Editing a minibinder against an acyl carrier protein

The target, an acyl carrier protein from Lachnospiraceae (possibly one domain of it): MILDDIKEIINETFKINKEIIEMGTPLYNGGLNLNSIQLLELTVSIEEYYEKEFNPDDLTEENFSNVEKLCQLIEEKLL

The starting binder, 70 residues long: NPFLFSKETIIEIRRLLRQPRKALRNIPDKAERERKAAAYEKFLEEQGSKEDFDSEELIRDLKKFLKELQ

The predicted pose of the binder on its target:
Amino acid sequence: MILDDIKEIINETFKINKEIIEMGTPLYNGGLNLNSIQLLELTVSIEEYYEKEFNPDDLTEENFSNVEKLCQLIEEKLL
Amino acid sequence: NPFLFSKETIIEIRRLLRQPRKALRNIPDKAERERKAAAYEKFLEEQGSKEDFDSEELIRDLKKFLKELQ
């Protein structure tokens, strides 16, 4: 459920094919290879979808390392 | 830290990034909306190619892009 939402958000935001997005897919330094501003754009897209903002302290290397970690962060902080 | 920004800078950039999303959604012509969305996506990609990152320059460039988008 969250995974499906994240795939749609990433596809809409960056035009990245949903087929390459899996739980283990890195967001940066490989995988999707998003840069720093793209990662912030992704956070904004997610915040608008769930209608709640991340605490800046949660925008960390670990939490955004891959799709699984991002889904866990969303479940814990935005739902 | 892949975000590369101070917390204060993150807050400012996040605020600015919300504006293109709203502006793009309000463009009724599909072809124009898609062209401007593609330009925005390219702008974001180009930020990753810079060797010397300057948050003040990024904010200035983002504000310029938003002005042109409107």

The site centered on the target helix running from S36 to E48. It offered a hydrophobic patch (I37, L39, L40 and V44, extended by L59 and F64) bordered by acids (E41, E47, E48, E53 and D57). The binder met it with its N-terminal loop and first helix, while its second helix lay beside target N35, I37 and K15. All structures and binding outcomes described here came from computation, and none was measured.

The first variant, I13→T + Y40→W + L44→N, was predicted to be damaging relative to the starting design. Binder T13 still touched target L40, and W40 kept the tyrosine's hydrogen bond to target E41. In the second helix, N44 gained a hydrogen bond to target E41 but gave up the leucine's packing on I37 and E41 and its backbone bond to N35, which may have been a poor trade.

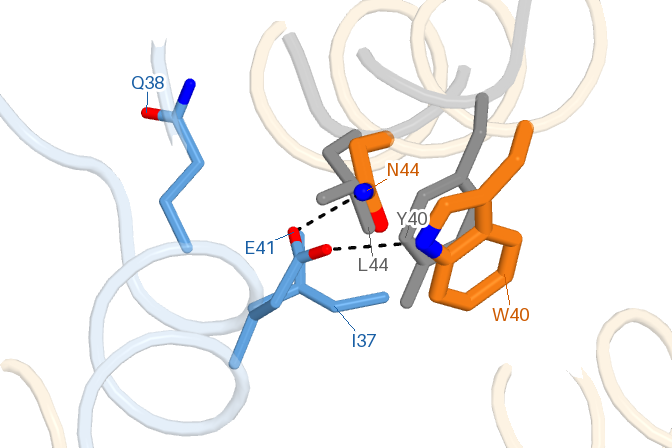
L44→N and Y40→W beside target I37, Q38 and E41, with old side chains in gray, new ones in orange and target residues in blue. Dashes in these pictures mark polar contacts in a single prediction; a bond that most other predictions lack is treated as absent in the text.

I11→E + L17→Y was predicted to be severely damaging. In the first helix, binder I11 had rested on target P56, and L17 on target I37, L40 and E41. The variant could not be placed reliably on the target. An added acid near an acidic surface and a bulky polar ring on the patch were both plausible causes.

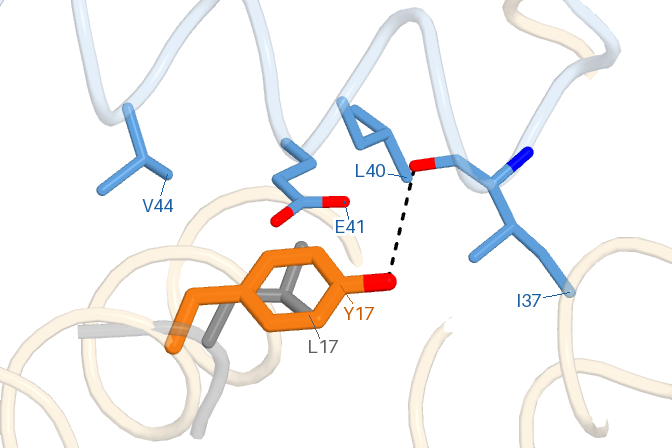
L17→Y with target I37, L40, E41 and V44.

For P2→L + I13→R, the prediction was also severely damaging. The binder's loop proline had lain against target Y28, L39 and E61, and I13 against target L40. No dependable binding arrangement emerged, so a mismatch between the charged arginine and the hydrophobic patch remained a guess.

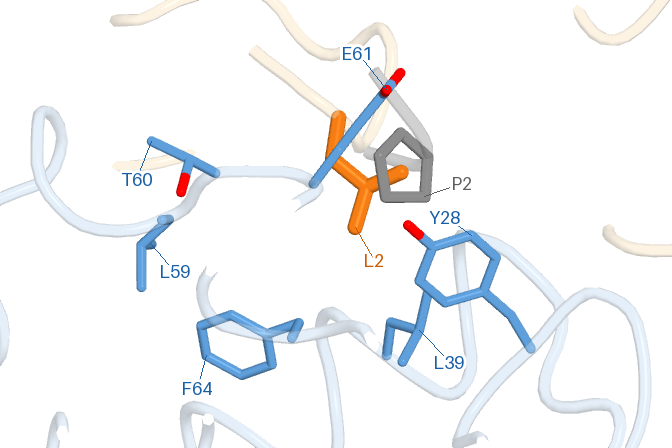
P2→L near target Y28, L39, E61 and F64.

L17→F + R21→E + Y40→E came out as severely damaging in the prediction, with no settled position on the target. Binder R21 had formed salt bridges with target E41 and E48, and Y40 had hydrogen-bonded to that same E41. Glutamates there probably replaced attraction with repulsion, obscuring whatever the phenylalanine did on the patch.

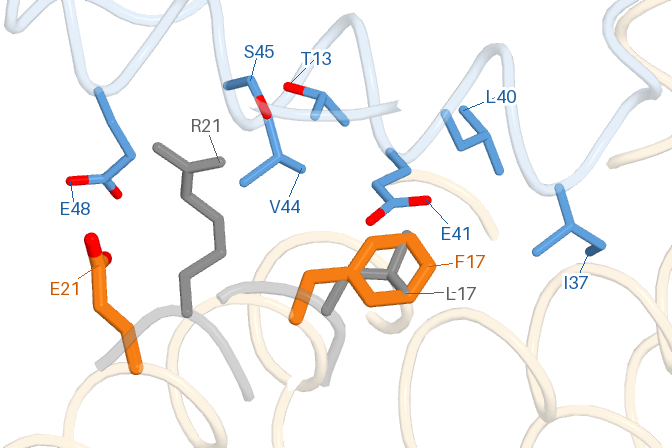
R21→E and L17→F with target L40, E41, V44, S45 and E48.

R18→I + G48→Y was predicted to be damaging. Binder I18 kept the arginine's contact with target V44 but could not form its salt bridges to E47 and E53. In the second helix, Y48 reached target F14, I37, Q38 and E41, where glycine had only grazed N35. The added contacts may not have repaid the lost charge pairing.

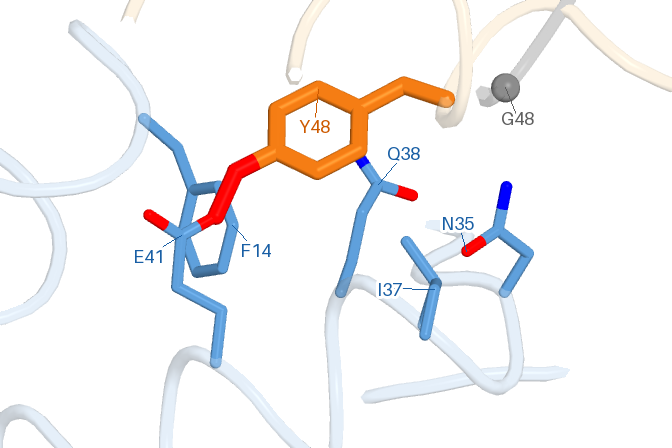
G48→Y near target F14, N35, I37, Q38 and E41, with the old binder superimposed on the new pose.

A damaging prediction followed for I10→V + L44→A + G48→S. Binder position 10 stayed on the fringe of the interface, and S48 gained a backbone hydrogen bond to target N35. A44, however, lost the leucine's bond to N35 and its packing on target I37, suggesting that alanine left this spot underfilled.

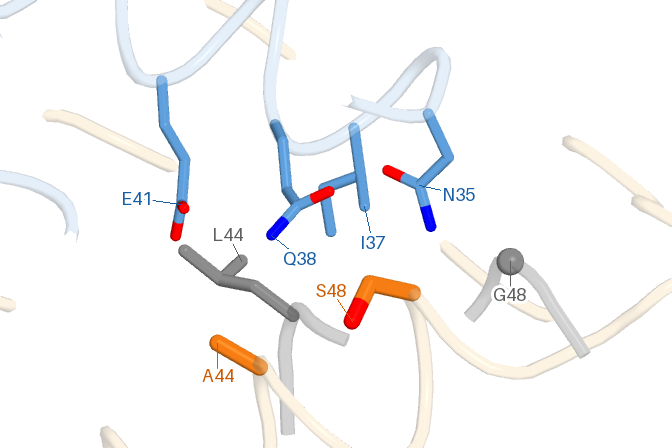
L44→A and G48→S beside target N35, I37, Q38 and E41.

L17→A + L58→N was predicted to be highly damaging, and no reliable complex resulted. Binder L58, in the third helix, had only brushed target I37, whereas L17 had sat among target I37, L40 and E41. Removing most of that central side chain seemed the likelier cause.

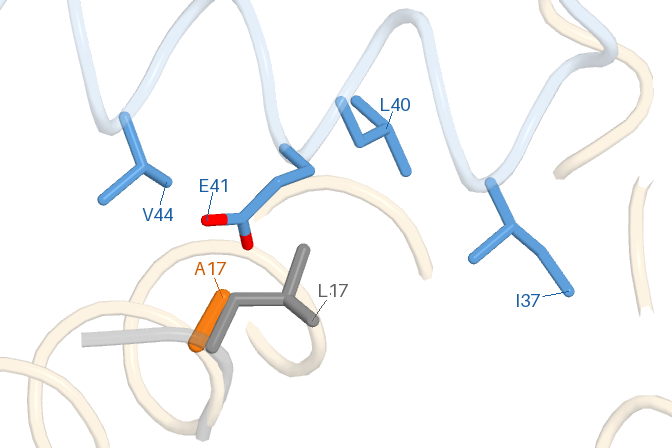
L17→A facing target I37, L40, E41 and V44.

The pair I10→T + I13→Y was predicted to be damaging. Binder T10 remained peripheral, while Y13 kept the contact with target L40 and added I37. Meanwhile binder L17 lost target I37, and L44 lost its backbone bond to target N35, so the larger ring may have displaced its neighbors.

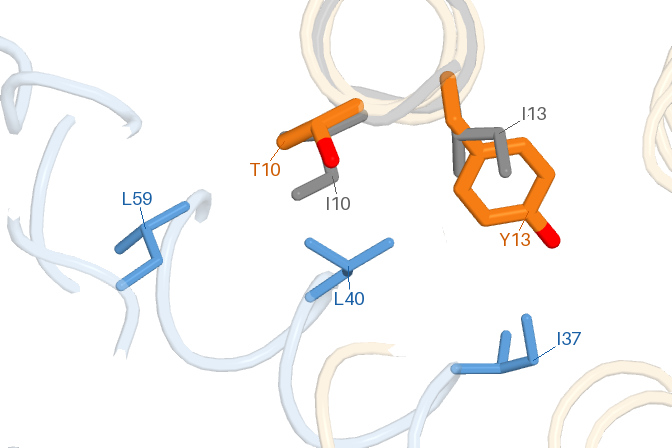
I13→Y and I10→T with target I37, L40 and L59.

F5→R + L17→I + Y40→A was predicted to be tolerated, about level with the starting design, which remained the running best. Binder I17 kept target L40 and E41 and exchanged I37 for V44, consistent with another sizable hydrophobic residue fitting there. Neither R5 nor A40 held a steady contact. In this combination, at least, the design could spare both F5's packing on target S36 and L40 and Y40's hydrogen bond to target E41.

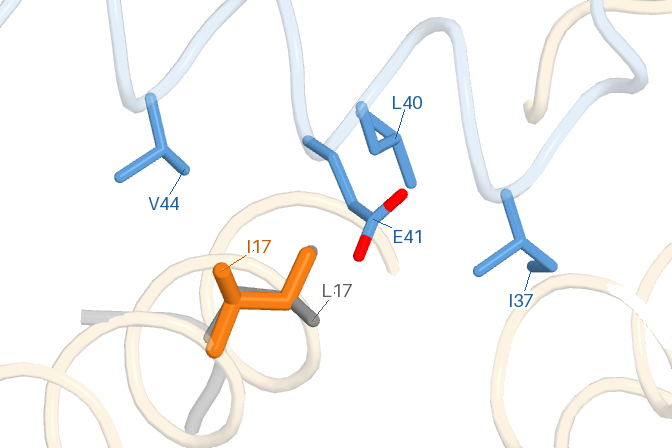
L17→I among target I37, L40, E41 and V44.

With L4→Y + R14→Y, the predicted effect was damaging. In the loop, binder Y4 hardly reached target S36, which the leucine had lain against. Y14 packed along target T43, V44 and E47 and hydrogen-bonded to E47, but lacked the arginine's salt bridge to E47 and bond to the F54 backbone. Binder F5 and L17 also lost packing, hinting that a rigid ring disturbed the fit.

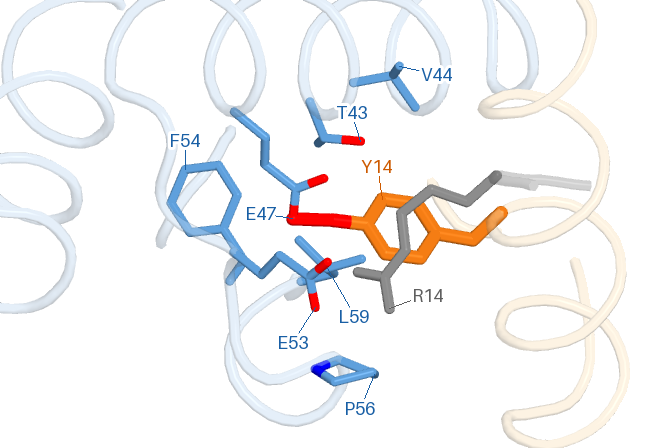
R14→Y with target T43, V44, E47 and F54.

L4→P + E45→A was predicted to be strongly advantageous, and both edits entered the running best. The contacts explained little of this: binder P4 only skimmed target S36, A45 kept the glutamate's backbone bond to target N35, and L58 now packed against target I37. Proline may have stiffened the loop, while alanine may have steadied the second helix and removed a negative charge near an acidic target. Neither edit was tested alone.

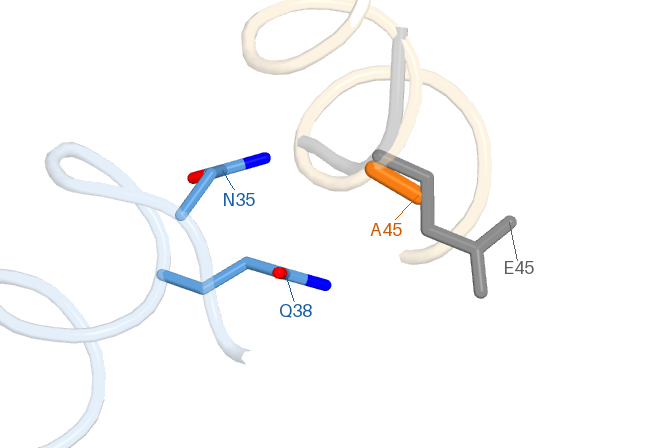
E45→A beside target N35 and Q38.

Against this new running best, R14→T + L17→F was predicted to be severely damaging. Binder R14 had packed on target L40 and V44, hydrogen-bonded to T43 and paired with E47, but the short threonine kept only V44. F17 retained the leucine's contacts and added target V44, although binder Y40 lost hold of target E41. Lost reach at position 14 was a plausible explanation.

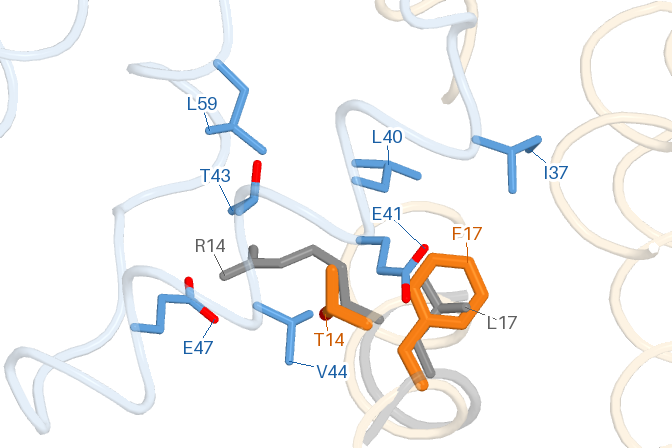
L17→F and R14→T with target I37, L40, T43, V44 and E47.

The prediction for binder R14→M + E41→R was advantageous, and both edits were carried forward. M14 gave up the salt bridge to target E47 but lay across L40, T43 and V44, suggesting that a long, flexible side chain mattered more there than charge. In the second helix, binder R41 traded a salt bridge with target K15 for packing on F14 and K15. That brought like charges close, a cost perhaps offset by the packing or by the target's overall negative charge.

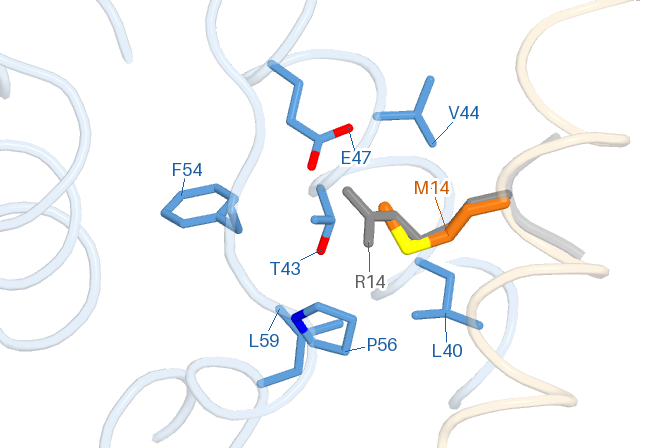
R14→M near target L40, T43, V44 and E47.

L17→F + L44→Q + S55→E was predicted to be advantageous and became the running best. Binder F17 covered target I37, L40 and E41, where the leucine had by then touched only I37 and L40. Q44 preserved the packing on target I37 and E41 and the backbone bond to N35, and added a hydrogen bond to E41. Glutamine apparently had the reach that asparagine had lacked. E55, in the third helix, made no lasting contact. The result also suggested that F17's earlier setbacks had depended on the surrounding residues.

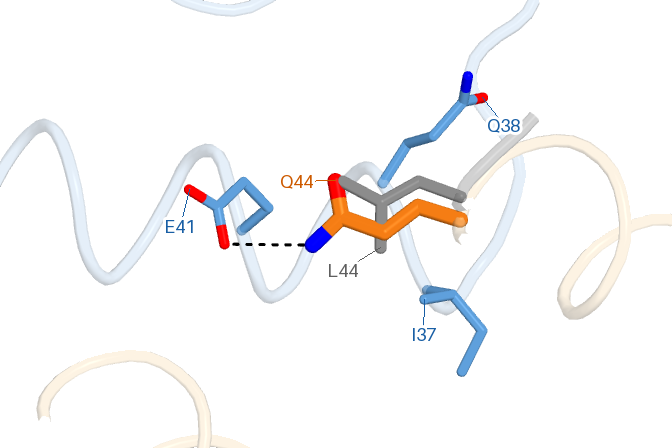
L44→Q beside target I37, Q38 and E41.

A31→G + Y40→H + E68→S drew a damaging prediction. Binder H40 scarcely reached target E41, losing the tyrosine's hydrogen bond and packing. Yet alanine had been tolerated there in another setting, so this was an uncertain explanation. Binder positions 31 and 68 had no steady target contact, but glycine and serine could have loosened their helices.

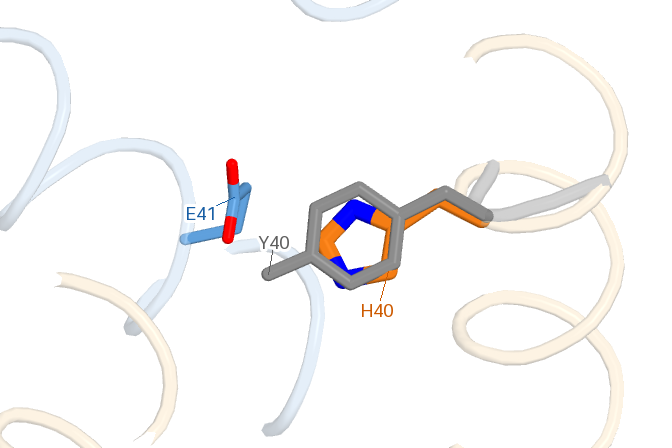
Y40→H opposite target E41.

Q44→Y + A45→D was predicted to be highly damaging. Binder Y44 still lay against target I37 and E41 but lost the hydrogen bond to E41, and both edited positions lost their backbone bonds to target N35. D45 merely grazed target Q38. The bulky ring, or an aspartate that was both acidic and poorly suited to a helix, may have shifted this part of the binder.

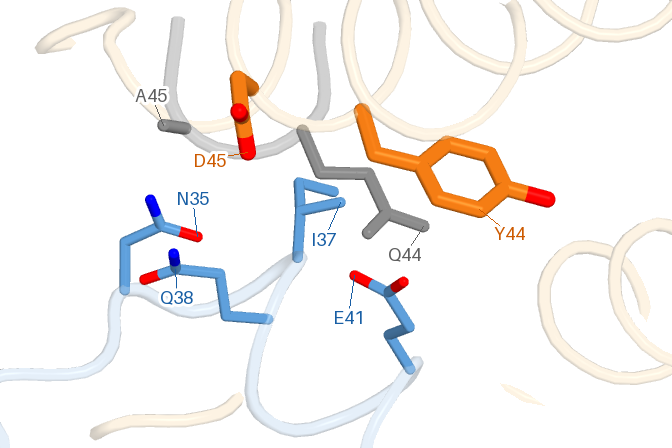
Q44→Y and A45→D with target N35, I37, Q38 and E41.

For Y40→Q + F53→L, the predicted effect was severely damaging. Binder Q40 kept the hydrogen bond to target E41 without the ring's packing. In a loop, L53 brushed target I37, where F53 had made no steady contact. These small changes did not explain so large a drop, though the aromatic rings might have supported the binder's own fold.

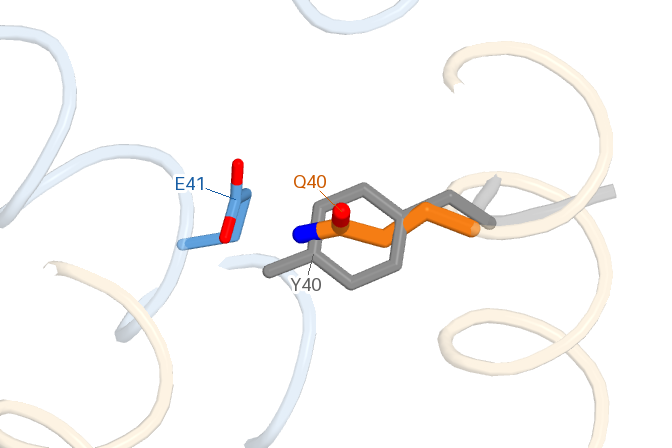
Y40→Q opposite target E41.

P2→A + E51→P was predicted to be damaging. Binder A2 kept the proline's packing on target Y28 and E61 and its backbone bond to S36, and loop position 51 had no steady contact before or after. The contacts offered no explanation, although both edits could have altered loop flexibility.

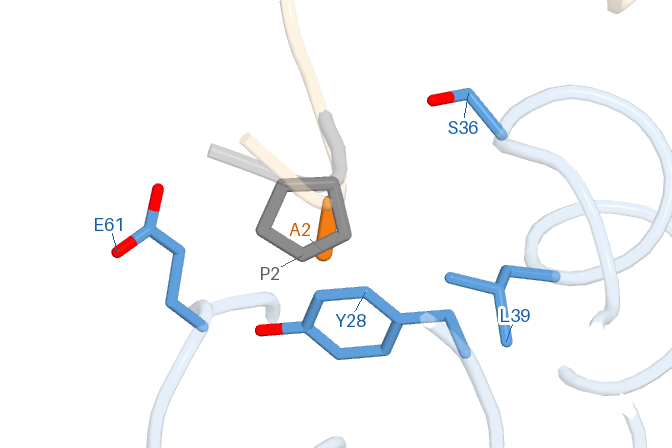
P2→A near target Y28, S36, L39 and E61.

The best design overall carried L4→P + R14→M + L17→F + E41→R + L44→Q + E45→A + S55→E. Together these edits were predicted to be strongly advantageous over the start, and the interface was modeled with confidence.

Its sequence was: NPFPFSKETIIEIMRLFRQPRKALRNIPDKAERERKAAAYRKFQAEQGSKEDFDEEELIRDLKKFLKELQ

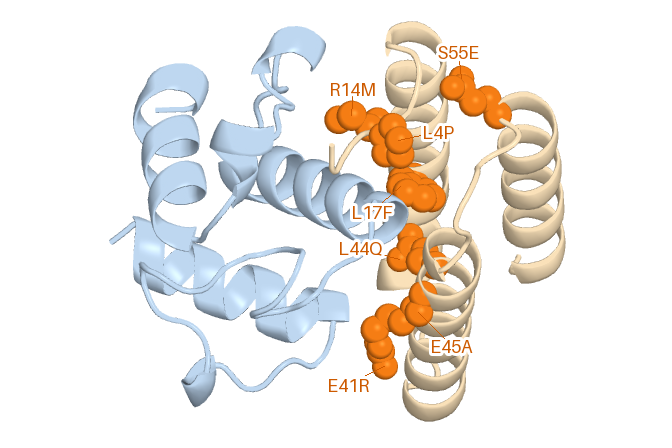
The whole final complex, with the target in pale blue, the binder in pale orange and side chains that differ from the start as orange spheres.

Overall, the predictions favored a binder that covered the hydrophobic patch with nonpolar side chains and met its acidic border with positive ones. Binder F3 lay against target L39, L40, L59 and F64, while I13, M14 and F17 gathered around target L40. Position 14 appeared to suit a long, flexible side chain, and position 17 a sizable hydrophobic one. Around them, binder K7 paired with target D57, R18 with E47 and E53, R21 with E41 and E48, and R25 with E48, although F3, K7 and R25 were never edited. In the binder's second helix, the favored arrangement had Y40 and Q44 both packing against and hydrogen-bonding to target E41, R41 resting on target F14 and K15, and the backbone of Q44 and A45 bonding to target N35. The favored N-terminal loop had prolines at 2 and 4.

The predictions disfavored variants that placed acids opposite the target's acids, removed the arginine at binder position 18 or 21, put polar residues at 13, or used either a short side chain or tyrosine at 14, 17 or 44. Because every variant combined edits, each of these preferences remained an inference from the combinations tried.